# Lecture notes: reshaping a minibinder against a thioesterase-domain protein

The surface that the binder covers is mixed in character. Its middle is greasy and partly aromatic, built from methionine, tyrosine and phenylalanine side chains on helices, and its rim carries charged groups in loops. The target is a thioesterase domain-containing protein from Bacillota, and the binder is a 69-residue minibinder of strands followed by a helix and a short tail. Every structure and every change in binding described here comes from computation; nothing was measured at the bench.

Target sequence: MSEDYSYEDNLAGQKMTKEERYSKMIDYMNSVPDFNLHNGIKLTELRDNFASCRVELTPESINAQGMAHGGLIFSICDVAAGFAAASIDRRCVTQASNINFLRPALGAYLTAKAEPIKVGKTISVVEARVYDDSGRLVAVSTFSIFYT

Starting binder sequence: GRRVRRMRAGDYEIELTLYYYFDENGDLDYEVRPDVDELPDDPEARAEAEVARRQLVIDLLMFGDLRAR

Modelled complex:
């Protein structure tokens, strides 16, 4: 007897939404002792075709010119773009990227926001934009994301 | 629910199990067994197992179904 209507009713009434699962994902990723945590990078928003992350700037984040390192700016773009691409329930890796640094990245923190420009069968093209703590656009990047 | 992964970690073969369930408030909860300190005391094996444990959690939380891709 494979029918278990009491279980099915309870599970249907308590079905986990994507939004709830992603809330748990944000909490999990922000607690993992990895590159992101060590560099103050946090995932802040995750939803269909969108991700955002934030990095707190510290004296260690600053280059010889007194602004955030370009590698750090690229890193928050990569995190945001990867999650934005993965938000369609598909595993993926970055294939290629470019970045344009538009303004000195200064202030207390930076925010990267990413969304796909094109979602393909094998590759997505994702744009990530970085804003300073005053809302100014400091960098724009594109990522070719390969689905595995 | 649960999902099992068997793998080689260093010179050891280990079995990792992700357990997930909904608590009385309907919230998703989960855990992966065994814990890191229950694995062989071998840094390479523990590092490989930690990656696999993270993959199991990511599969659940990001992709929603360990059978799906």

In the starting model, one long helix of the binder does most of the work. Its V57, I58, L61 and M62 lie over the target's greasy middle, around Y22, M25, Y28, L46 and F83. Its D59 forms a salt bridge with the target's R91, and its F63 covers A86, D89, R90 and R91. From the strands, F22 and L28 reach the target's M16. Each round below tests one or more substitutions on the incumbent, the best design so far.

Round 1. The verdict on Y30M, R54F and F63Y, made together, is reduced binding, as predicted. The incumbent stays. On the binder's third strand, Y30 only grazes the target's Y28; on the helix, R54 sits loosely near Y28, V32, P33 and D34, while F63 lies firmly against A86, D89, R90 and R91. The variant yields no trustworthy model, so its new contacts are unknown. One possible reason is that F63Y puts a polar hydroxyl on a ring that was well settled, but the three changes cannot be separated.

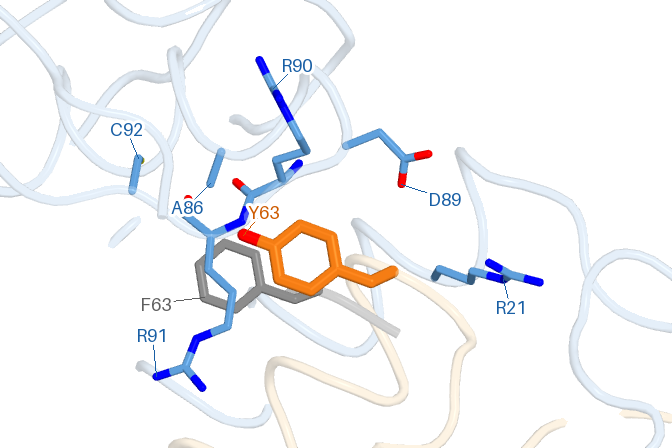
Close-up of F63Y, with the old side chain in gray, the new one in orange and target residues including A86, D89, R90 and R91 in blue. Dashes in these pictures mark polar contacts in a single prediction; only those that persist from model to model count as bonds in the text.

Round 2. Entry for D59Q; relative to the incumbent, predicted binding deteriorates, and the substitution is dropped. D59 sits on the binder's helix and forms a salt bridge with the target's R91. No reliable model of the variant is available, but the chemistry is suggestive: glutamine is neutral, so it cannot replace that ionic contact. This substitution is tested alone, so the loss belongs to it.

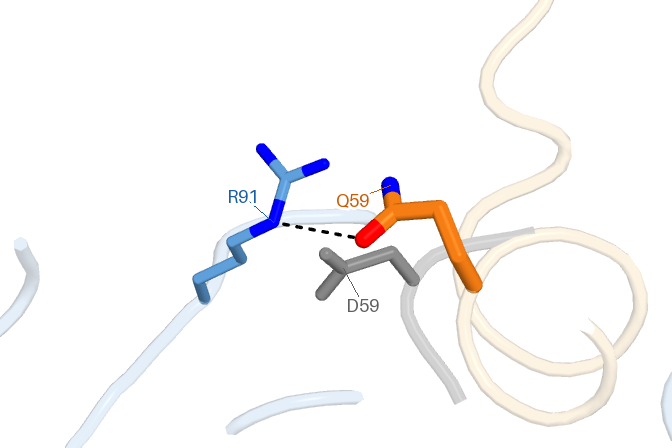
Close-up of D59Q beside the target's R91.

Round 3. Introducing D27S and A68P into the binder raises its predicted affinity for the target, and the pair is carried forward. Neither position, D27 on the third strand or A68 in the C-terminal tail, holds a lasting contact with the target before or after. What changes is the binder's placement, which shifts and lets its D65 form a salt bridge with the target's R91. Proline may stiffen the tail, but the contacts do not show which substitution matters.

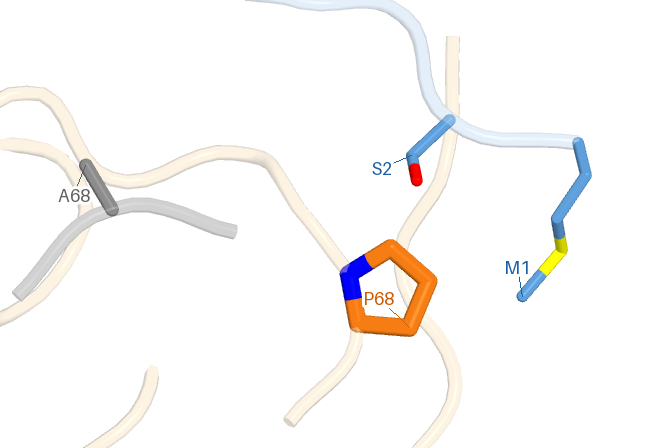
Close-up of A68P, with the old binder laid onto the new pose and the target's M1 and S2 drawn.

Round 4. Quick pass on V57F: it seems to hurt binding, according to the prediction, so the incumbent stands. V57 is a helix residue resting against the target's Y28. The variant's pose is too uncertain to read. Phenylalanine is much bulkier than valine, and crowding against Y28 is a reasonable inference, since this is the only substitution.

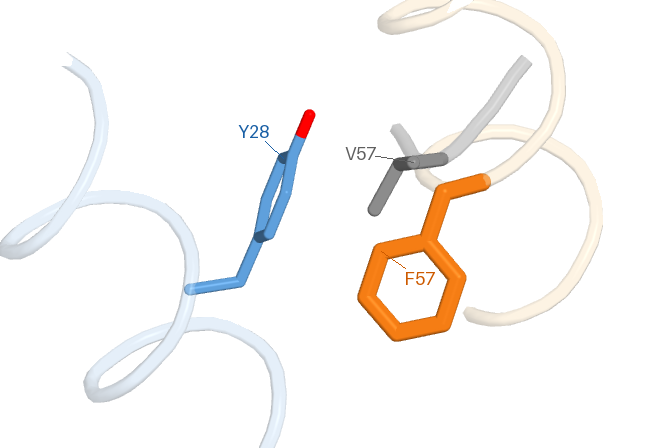
Close-up of V57F beside the target's Y28.

Round 5. Against the incumbent, V57F with M62F likely loses on binding, and the predicted loss is large. Neither is kept. M62 is the binder's most deeply engaged helix residue: its side chain touches the target's Y22, M25, L46, F83, A86 and S87, and its backbone hydrogen-bonds to R21. The model of the variant cannot be relied on. Round 4 tested V57F alone on the same incumbent with a smaller loss, so M62F seems to add harm, perhaps because a rigid ring fits less easily than flexible methionine.

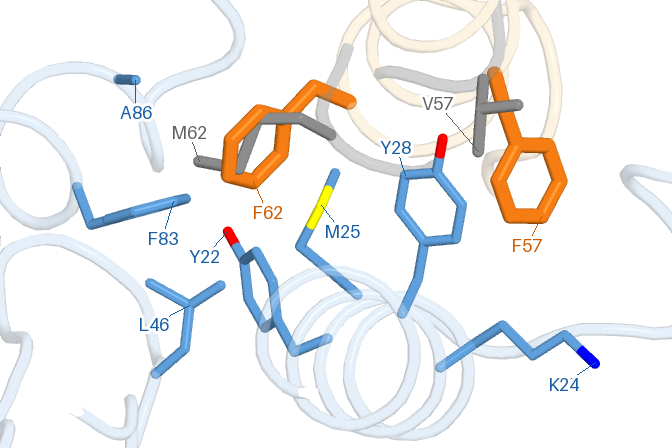
Close-up of M62F and V57F among target residues including Y22, M25, Y28, L46 and F83.

Round 6. The verdict on R2S, M62G and L66A, taken together, is reduced binding, again as a prediction, and the incumbent is unchanged. R2, on the first strand, and L66, in the tail, have no lasting contact with the target at this stage. M62 has its full set, from Y22 and M25 across to A86 and S87. The new arrangement is not resolved with confidence. Glycine has no side chain to fill that space, which makes M62G a plausible contributor, though not a proven one.

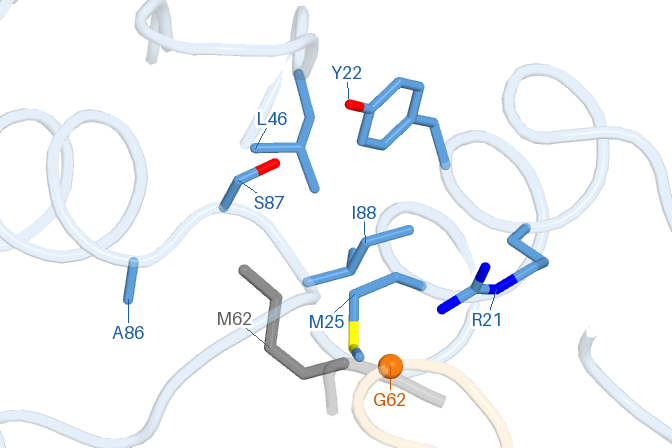
Close-up of M62G near target residues including Y22, M25, L46, A86 and S87.

Round 7. Entry for L61D; relative to the incumbent, predicted binding deteriorates sharply, and the substitution is rejected. L61 lies on the helix against the target's K24, M25 and Y28, and its backbone hydrogen-bonds to R21. The variant gives no dependable pose. Tested alone, it places a negative charge where leucine met largely greasy surface, and the cost of burying that charge is the likely reason, even with K24 nearby.

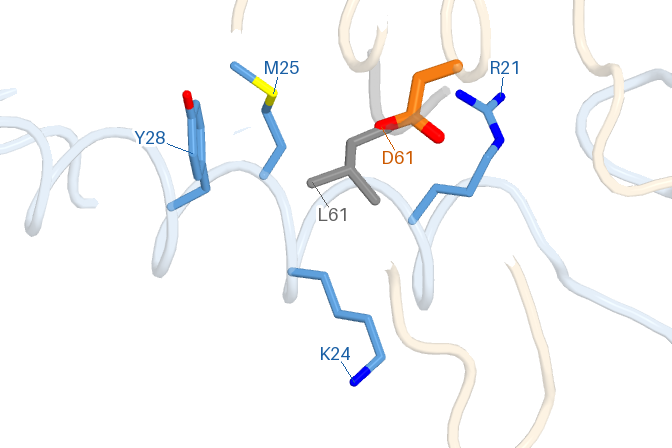
Close-up of L61D, with the variant laid onto the earlier design's pose and the target's R21, K24, M25 and Y28 drawn.

Round 8. Introducing I58F into the binder raises its predicted affinity for the target by a wide margin, and F58 joins the incumbent. The helix residue I58 touches the target's M25; F58 touches both M25 and F83. The larger aromatic ring probably covers more of the greasy surface. The whole pose also moves: R2 pairs through its backbone with E8, and R3 meets Y7 and forms a salt bridge with D9, while the D65 salt bridge with R91 disappears. The benefit may therefore be only partly local.

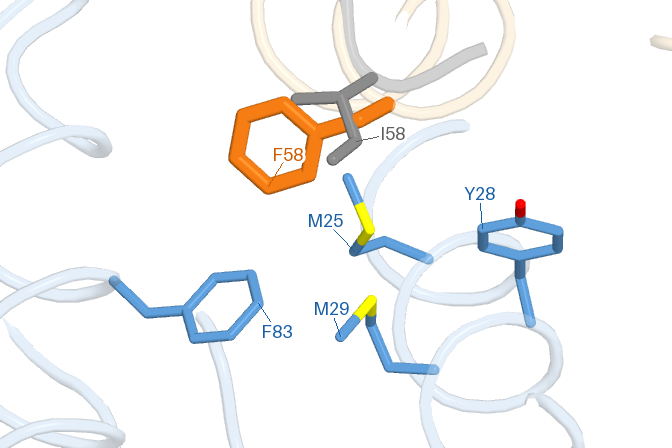
Close-up of I58F near the target's M25, Y28, M29 and F83.

Round 9. Quick pass on L60M, M62F and D65N: together they seem to hurt binding badly, by prediction, and the incumbent holds. On the helix, M60 still rests on the target's M16, and F62 keeps every listed contact of M62. In the tail, N65 stays loosely placed, near D9 and M16 rather than L11 and M16. The visible losses lie elsewhere: R3 gives up its salt bridge with D9, Y20 leaves D9, and the backbone of L66 no longer bonds to R91. The contacts do not say which substitution causes this.

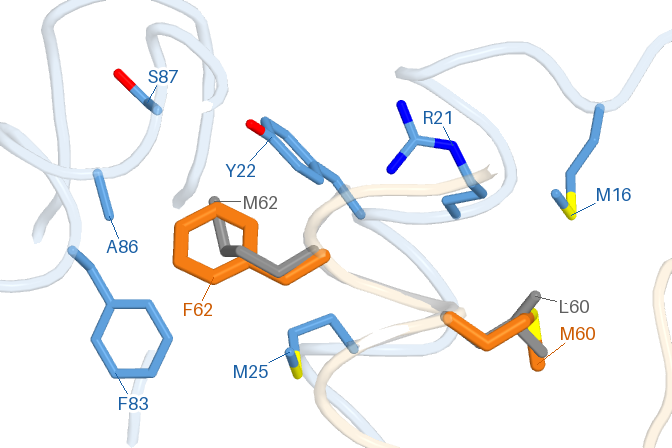
Close-up of M62F and L60M near target residues including M16, M25, F83 and A86.

Round 10. Against the incumbent, R2Q, F58V and L60K likely lose on binding, with a large predicted drop, and none is kept. On the first strand, R2 pairs with the target's E8 through both backbone and charge; Q2 only brushes it, as expected of a neutral side chain. On the helix, V58 keeps M25 but no longer reaches F83, while K60 still touches M16. R3 also loses its salt bridge with D9. Several contacts fail at once, so the blame is shared.

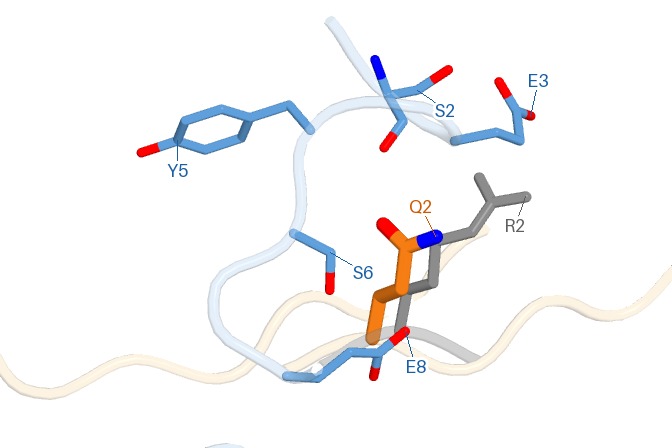
Close-up of R2Q near target residues including Y5, S6 and E8.

Round 11. The verdict on R6Y, Y20H and M62V, made together, is strongly reduced binding, as modelled, and the incumbent remains. On the strands, R6 pairs through its backbone with the target's D4, and Y20 hydrogen-bonds to D9 while lying against L11 and M16. M62 fills its usual place on the helix. The variant's contacts cannot be read with confidence. Valine is shorter than methionine and may leave M62's space underfilled, but the other two substitutions could matter as much.

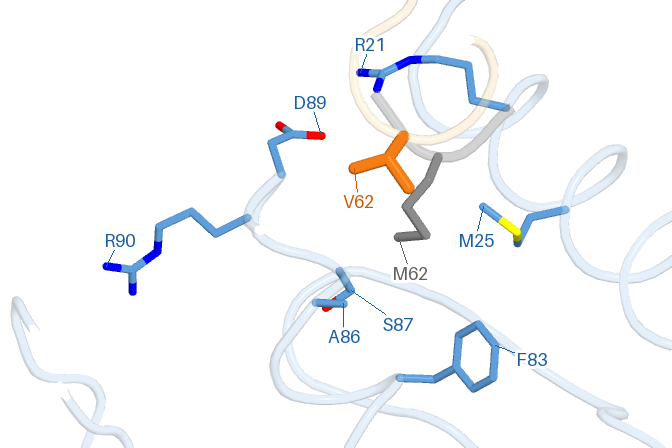
Close-up of M62V near target residues including M25, F83, A86 and S87.

Round 12. Entry for V4I, F22L and Y30W; relative to the incumbent, predicted binding improves, and all three are carried forward. On the strands, I4 keeps the backbone pairing of V4 with the target's S6. L22 touches L11 and Q14 but gives up the contacts F22 had with K15 and M16. W30 now lies against K24 and Y28, where Y30 made only slight contact with Y28. The broad aromatic surface of tryptophan is a plausible source of the gain. S27 also gains hydrogen bonds to E20 and K24, and no single substitution can claim the credit.

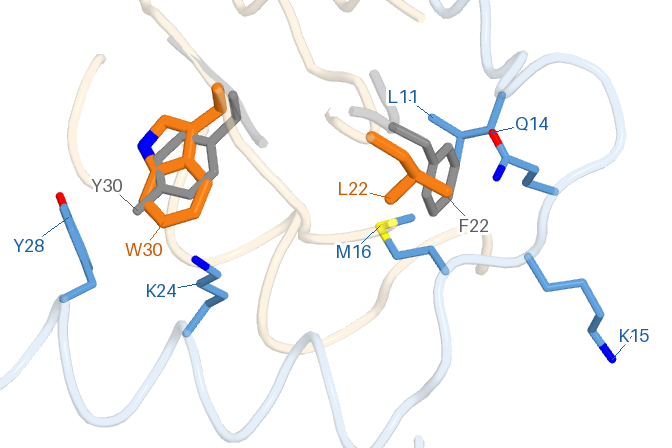
Close-up of F22L and Y30W near the target's L11, Q14, K15, M16, K24 and Y28.

Round 13. Introducing L60Q and R67E into the binder lowers its predicted affinity for the target, and both are set aside. On the helix, Q60 loses the hold L60 had on M16. In the tail, R67 touches the target's Y7 and forms a salt bridge with D9; E67 keeps only the backbone bond to R91. Glutamate near D9 sets like charges against each other, a likely part of the problem. The pose shifts as well, and backbone pairings of G1 with N10 and R2 with E8 are lost.

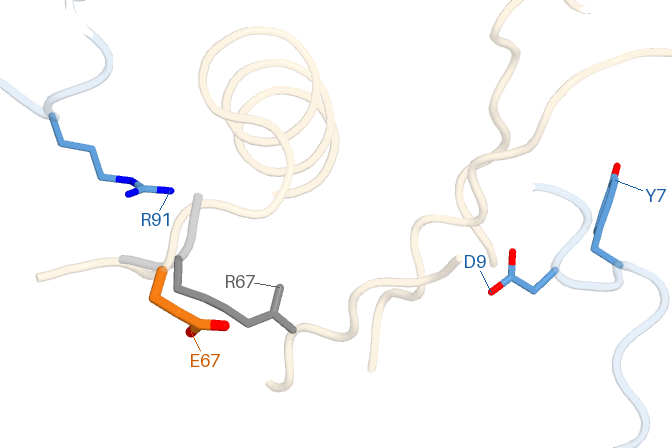
Close-up of R67E near the target's Y7, D9 and R91.

Round 14. Quick pass on A47R and F63G: the pair seems to hurt binding severely, in the prediction, and the incumbent continues. A47 is a helix residue away from the target, and R47 finds no lasting contact there either. F63 covers the target's A86, D89, R90 and R91, whereas G63 makes only faint contact with R21. Losing the whole aromatic side chain is the likelier cause, but the two substitutions are not tested apart.

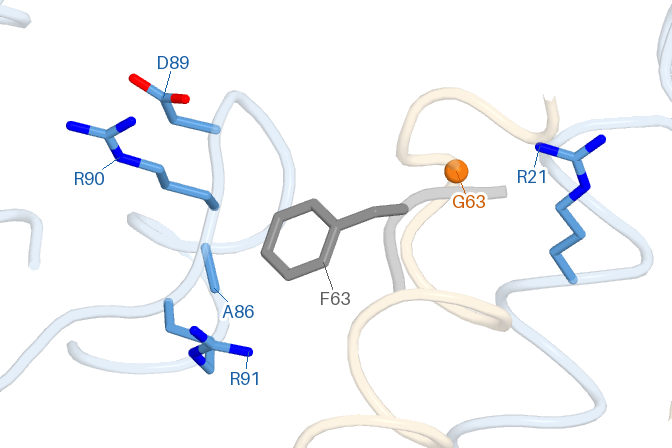
Close-up of F63G near the target's R21, A86, D89, R90 and R91.

Round 15. Against the incumbent, R6Y, V57L and P68R likely lose on binding, by prediction, and the incumbent is kept. Y6 preserves the strand's backbone pairing with the target's D4, and L57 still rests on Y28 from the helix. In the tail, P68 touches Y7 and R91; R68 instead meets Y5 and brings a positive charge close to the positive R91. That repulsion is a plausible reason, though the combination leaves it unproven.

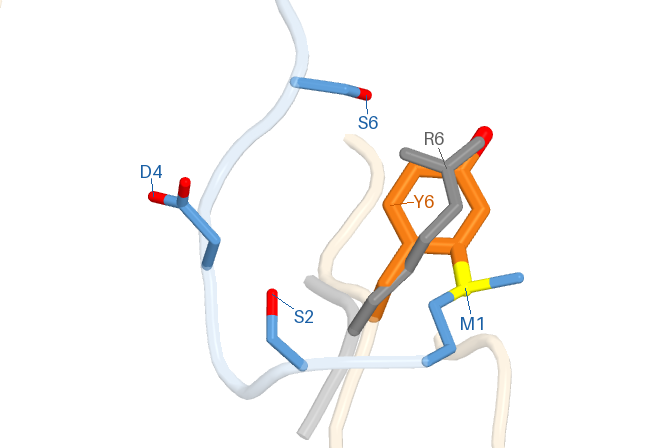
Close-up of R6Y near the target's M1, S2, D4 and S6.

Round 16. The verdict on L56W, D59E and R67Q together is strongly reduced binding, as computed, and none is adopted. L56, on the helix, has little contact to lose. E59 keeps the negative charge of D59 but only skims the target's R91, so the salt bridge is gone. Q67, in the tail, loses Y7, D9 and R91 altogether. Glutamine's lack of charge explains the missing ionic bond to D9, but the size of the drop belongs to the set.

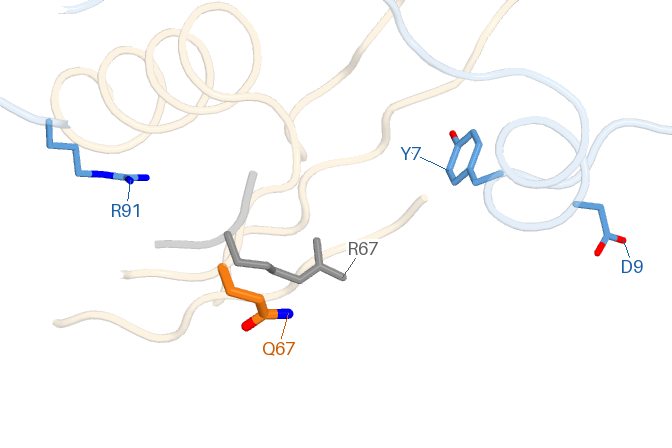
Close-up of R67Q near the target's Y7, D9 and R91.

Round 17. Entry for L22M, R54W and L61Q; relative to the incumbent, predicted binding deteriorates greatly, and the incumbent survives. L22, on the second strand, touches the target's L11 and Q14, and R54, on the helix, rests on V32. L61 covers K24, M25 and Y28. No firm pose emerges for the variant. Q61 would bring a polar group to a largely greasy contact, a likely but unisolated contributor.

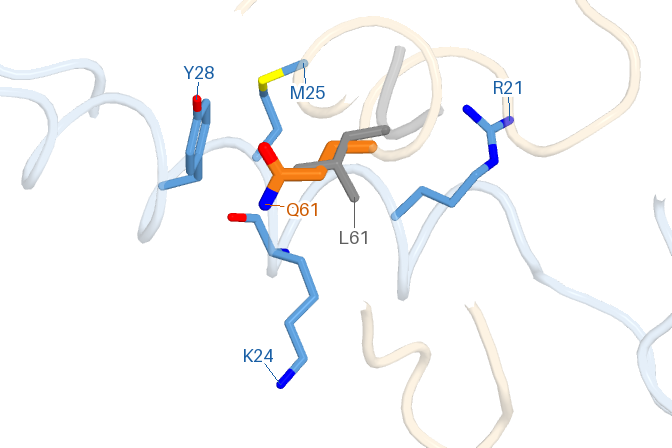
Close-up of L61Q, with the variant laid onto the earlier design's pose and the target's R21, K24, M25 and Y28 drawn.

Round 18. Introducing R6H and P68I into the binder lowers its predicted affinity for the target, so neither stays. H6 keeps the first strand's backbone pairing with the target's D4. In the tail, I68 still touches R91 but no longer Y7. Elsewhere, G1 loses its pairing with N10, R3 its salt bridge with D9, and Y20 its hydrogen bond to D9. The contacts do not reveal which substitution sets off these losses.

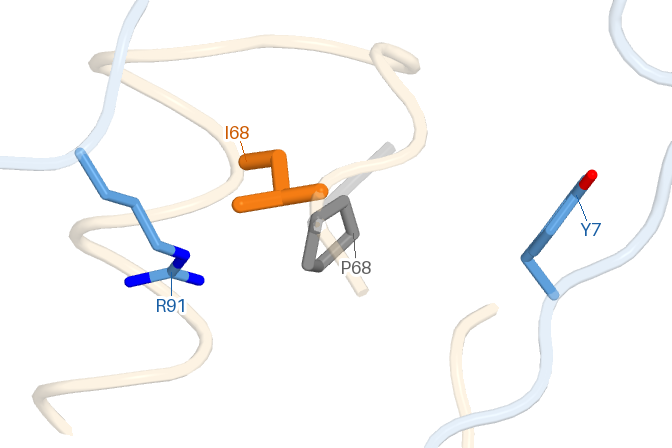
Close-up of P68I near the target's Y7 and R91.

Round 19. Quick pass on R67W: it seems to hurt binding, by prediction, and the incumbent stays in place. R67, in the tail, touches the target's Y7, forms a salt bridge with D9 and bonds through its backbone to R91. W67 makes only light contact with Y7 and R91. Tryptophan has size but no charge to offer D9, which probably explains much of the loss in this single substitution.

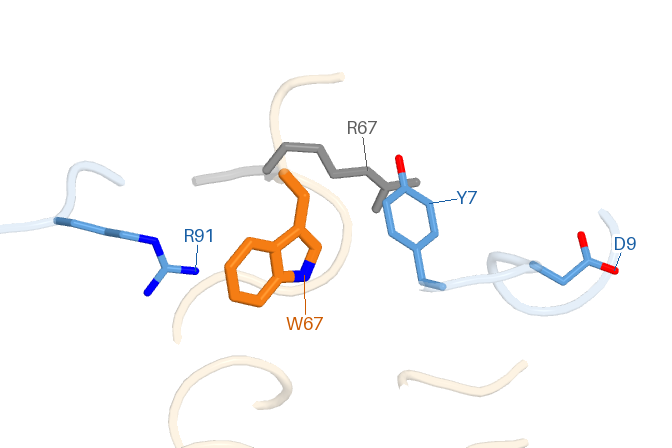
Close-up of R67W near the target's Y7, D9 and R91.

The overall best is the design from round 12. It carries V4I, F22L, D27S, Y30W, I58F and A68P, and its predicted binding is far better than that of the starting design.

Final binder sequence: GRRIRRMRAGDYEIELTLYYYLDENGSLDWEVRPDVDELPDDPEARAEAEVARRQLVFDLLMFGDLRPR

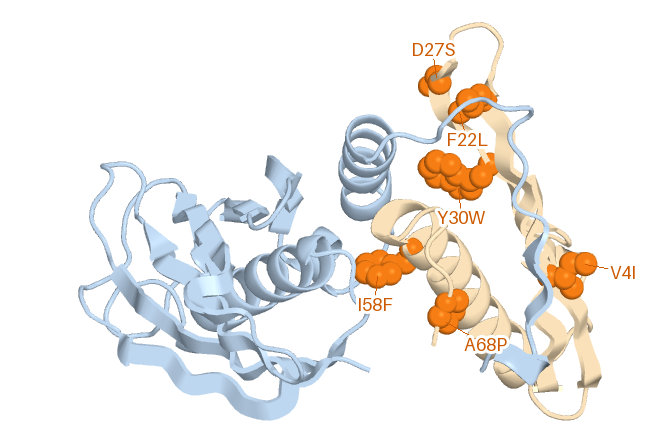
The whole final complex, with the target in pale blue, the binder in pale orange and the side chains that differ from the start as orange spheres.

What does this target want from a binder? The predictions favor a helix with a greasy face over the target's M25, Y28 and F83. Position 58 favors a large aromatic side chain, the clearest gain seen. Position 61 favors leucine: aspartate alone is costly, and glutamine appears in a losing set. Position 62 favors methionine, since phenylalanine, glycine and valine all appear only in losing sets. Position 57 favors compact valine; phenylalanine alone does worse, and leucine sits in a losing set. Position 63 favors phenylalanine, though its alternatives were never tested alone.

Charge matters at the rim. Position 59 favors aspartate facing R91: neutral glutamine does worse, and longer glutamate loses the salt bridge within a losing set. Position 67 favors arginine facing D9, as neither tryptophan alone nor glutamate or glutamine in combination keeps that bond. On the first strand, R2 and R3 suit the acidic E8 and D9, while R6 contributes backbone pairing that survives some side-chain changes without rescuing the design.

Tryptophan at position 30 and proline at position 68 belong to improved sets, so their individual value remains open. The things to avoid are polar or charged groups in the greasy middle, bulk at position 57, and lost or reversed charge at the rim. All of this is what the models expect, and whether any of these designs really binds is still unknown.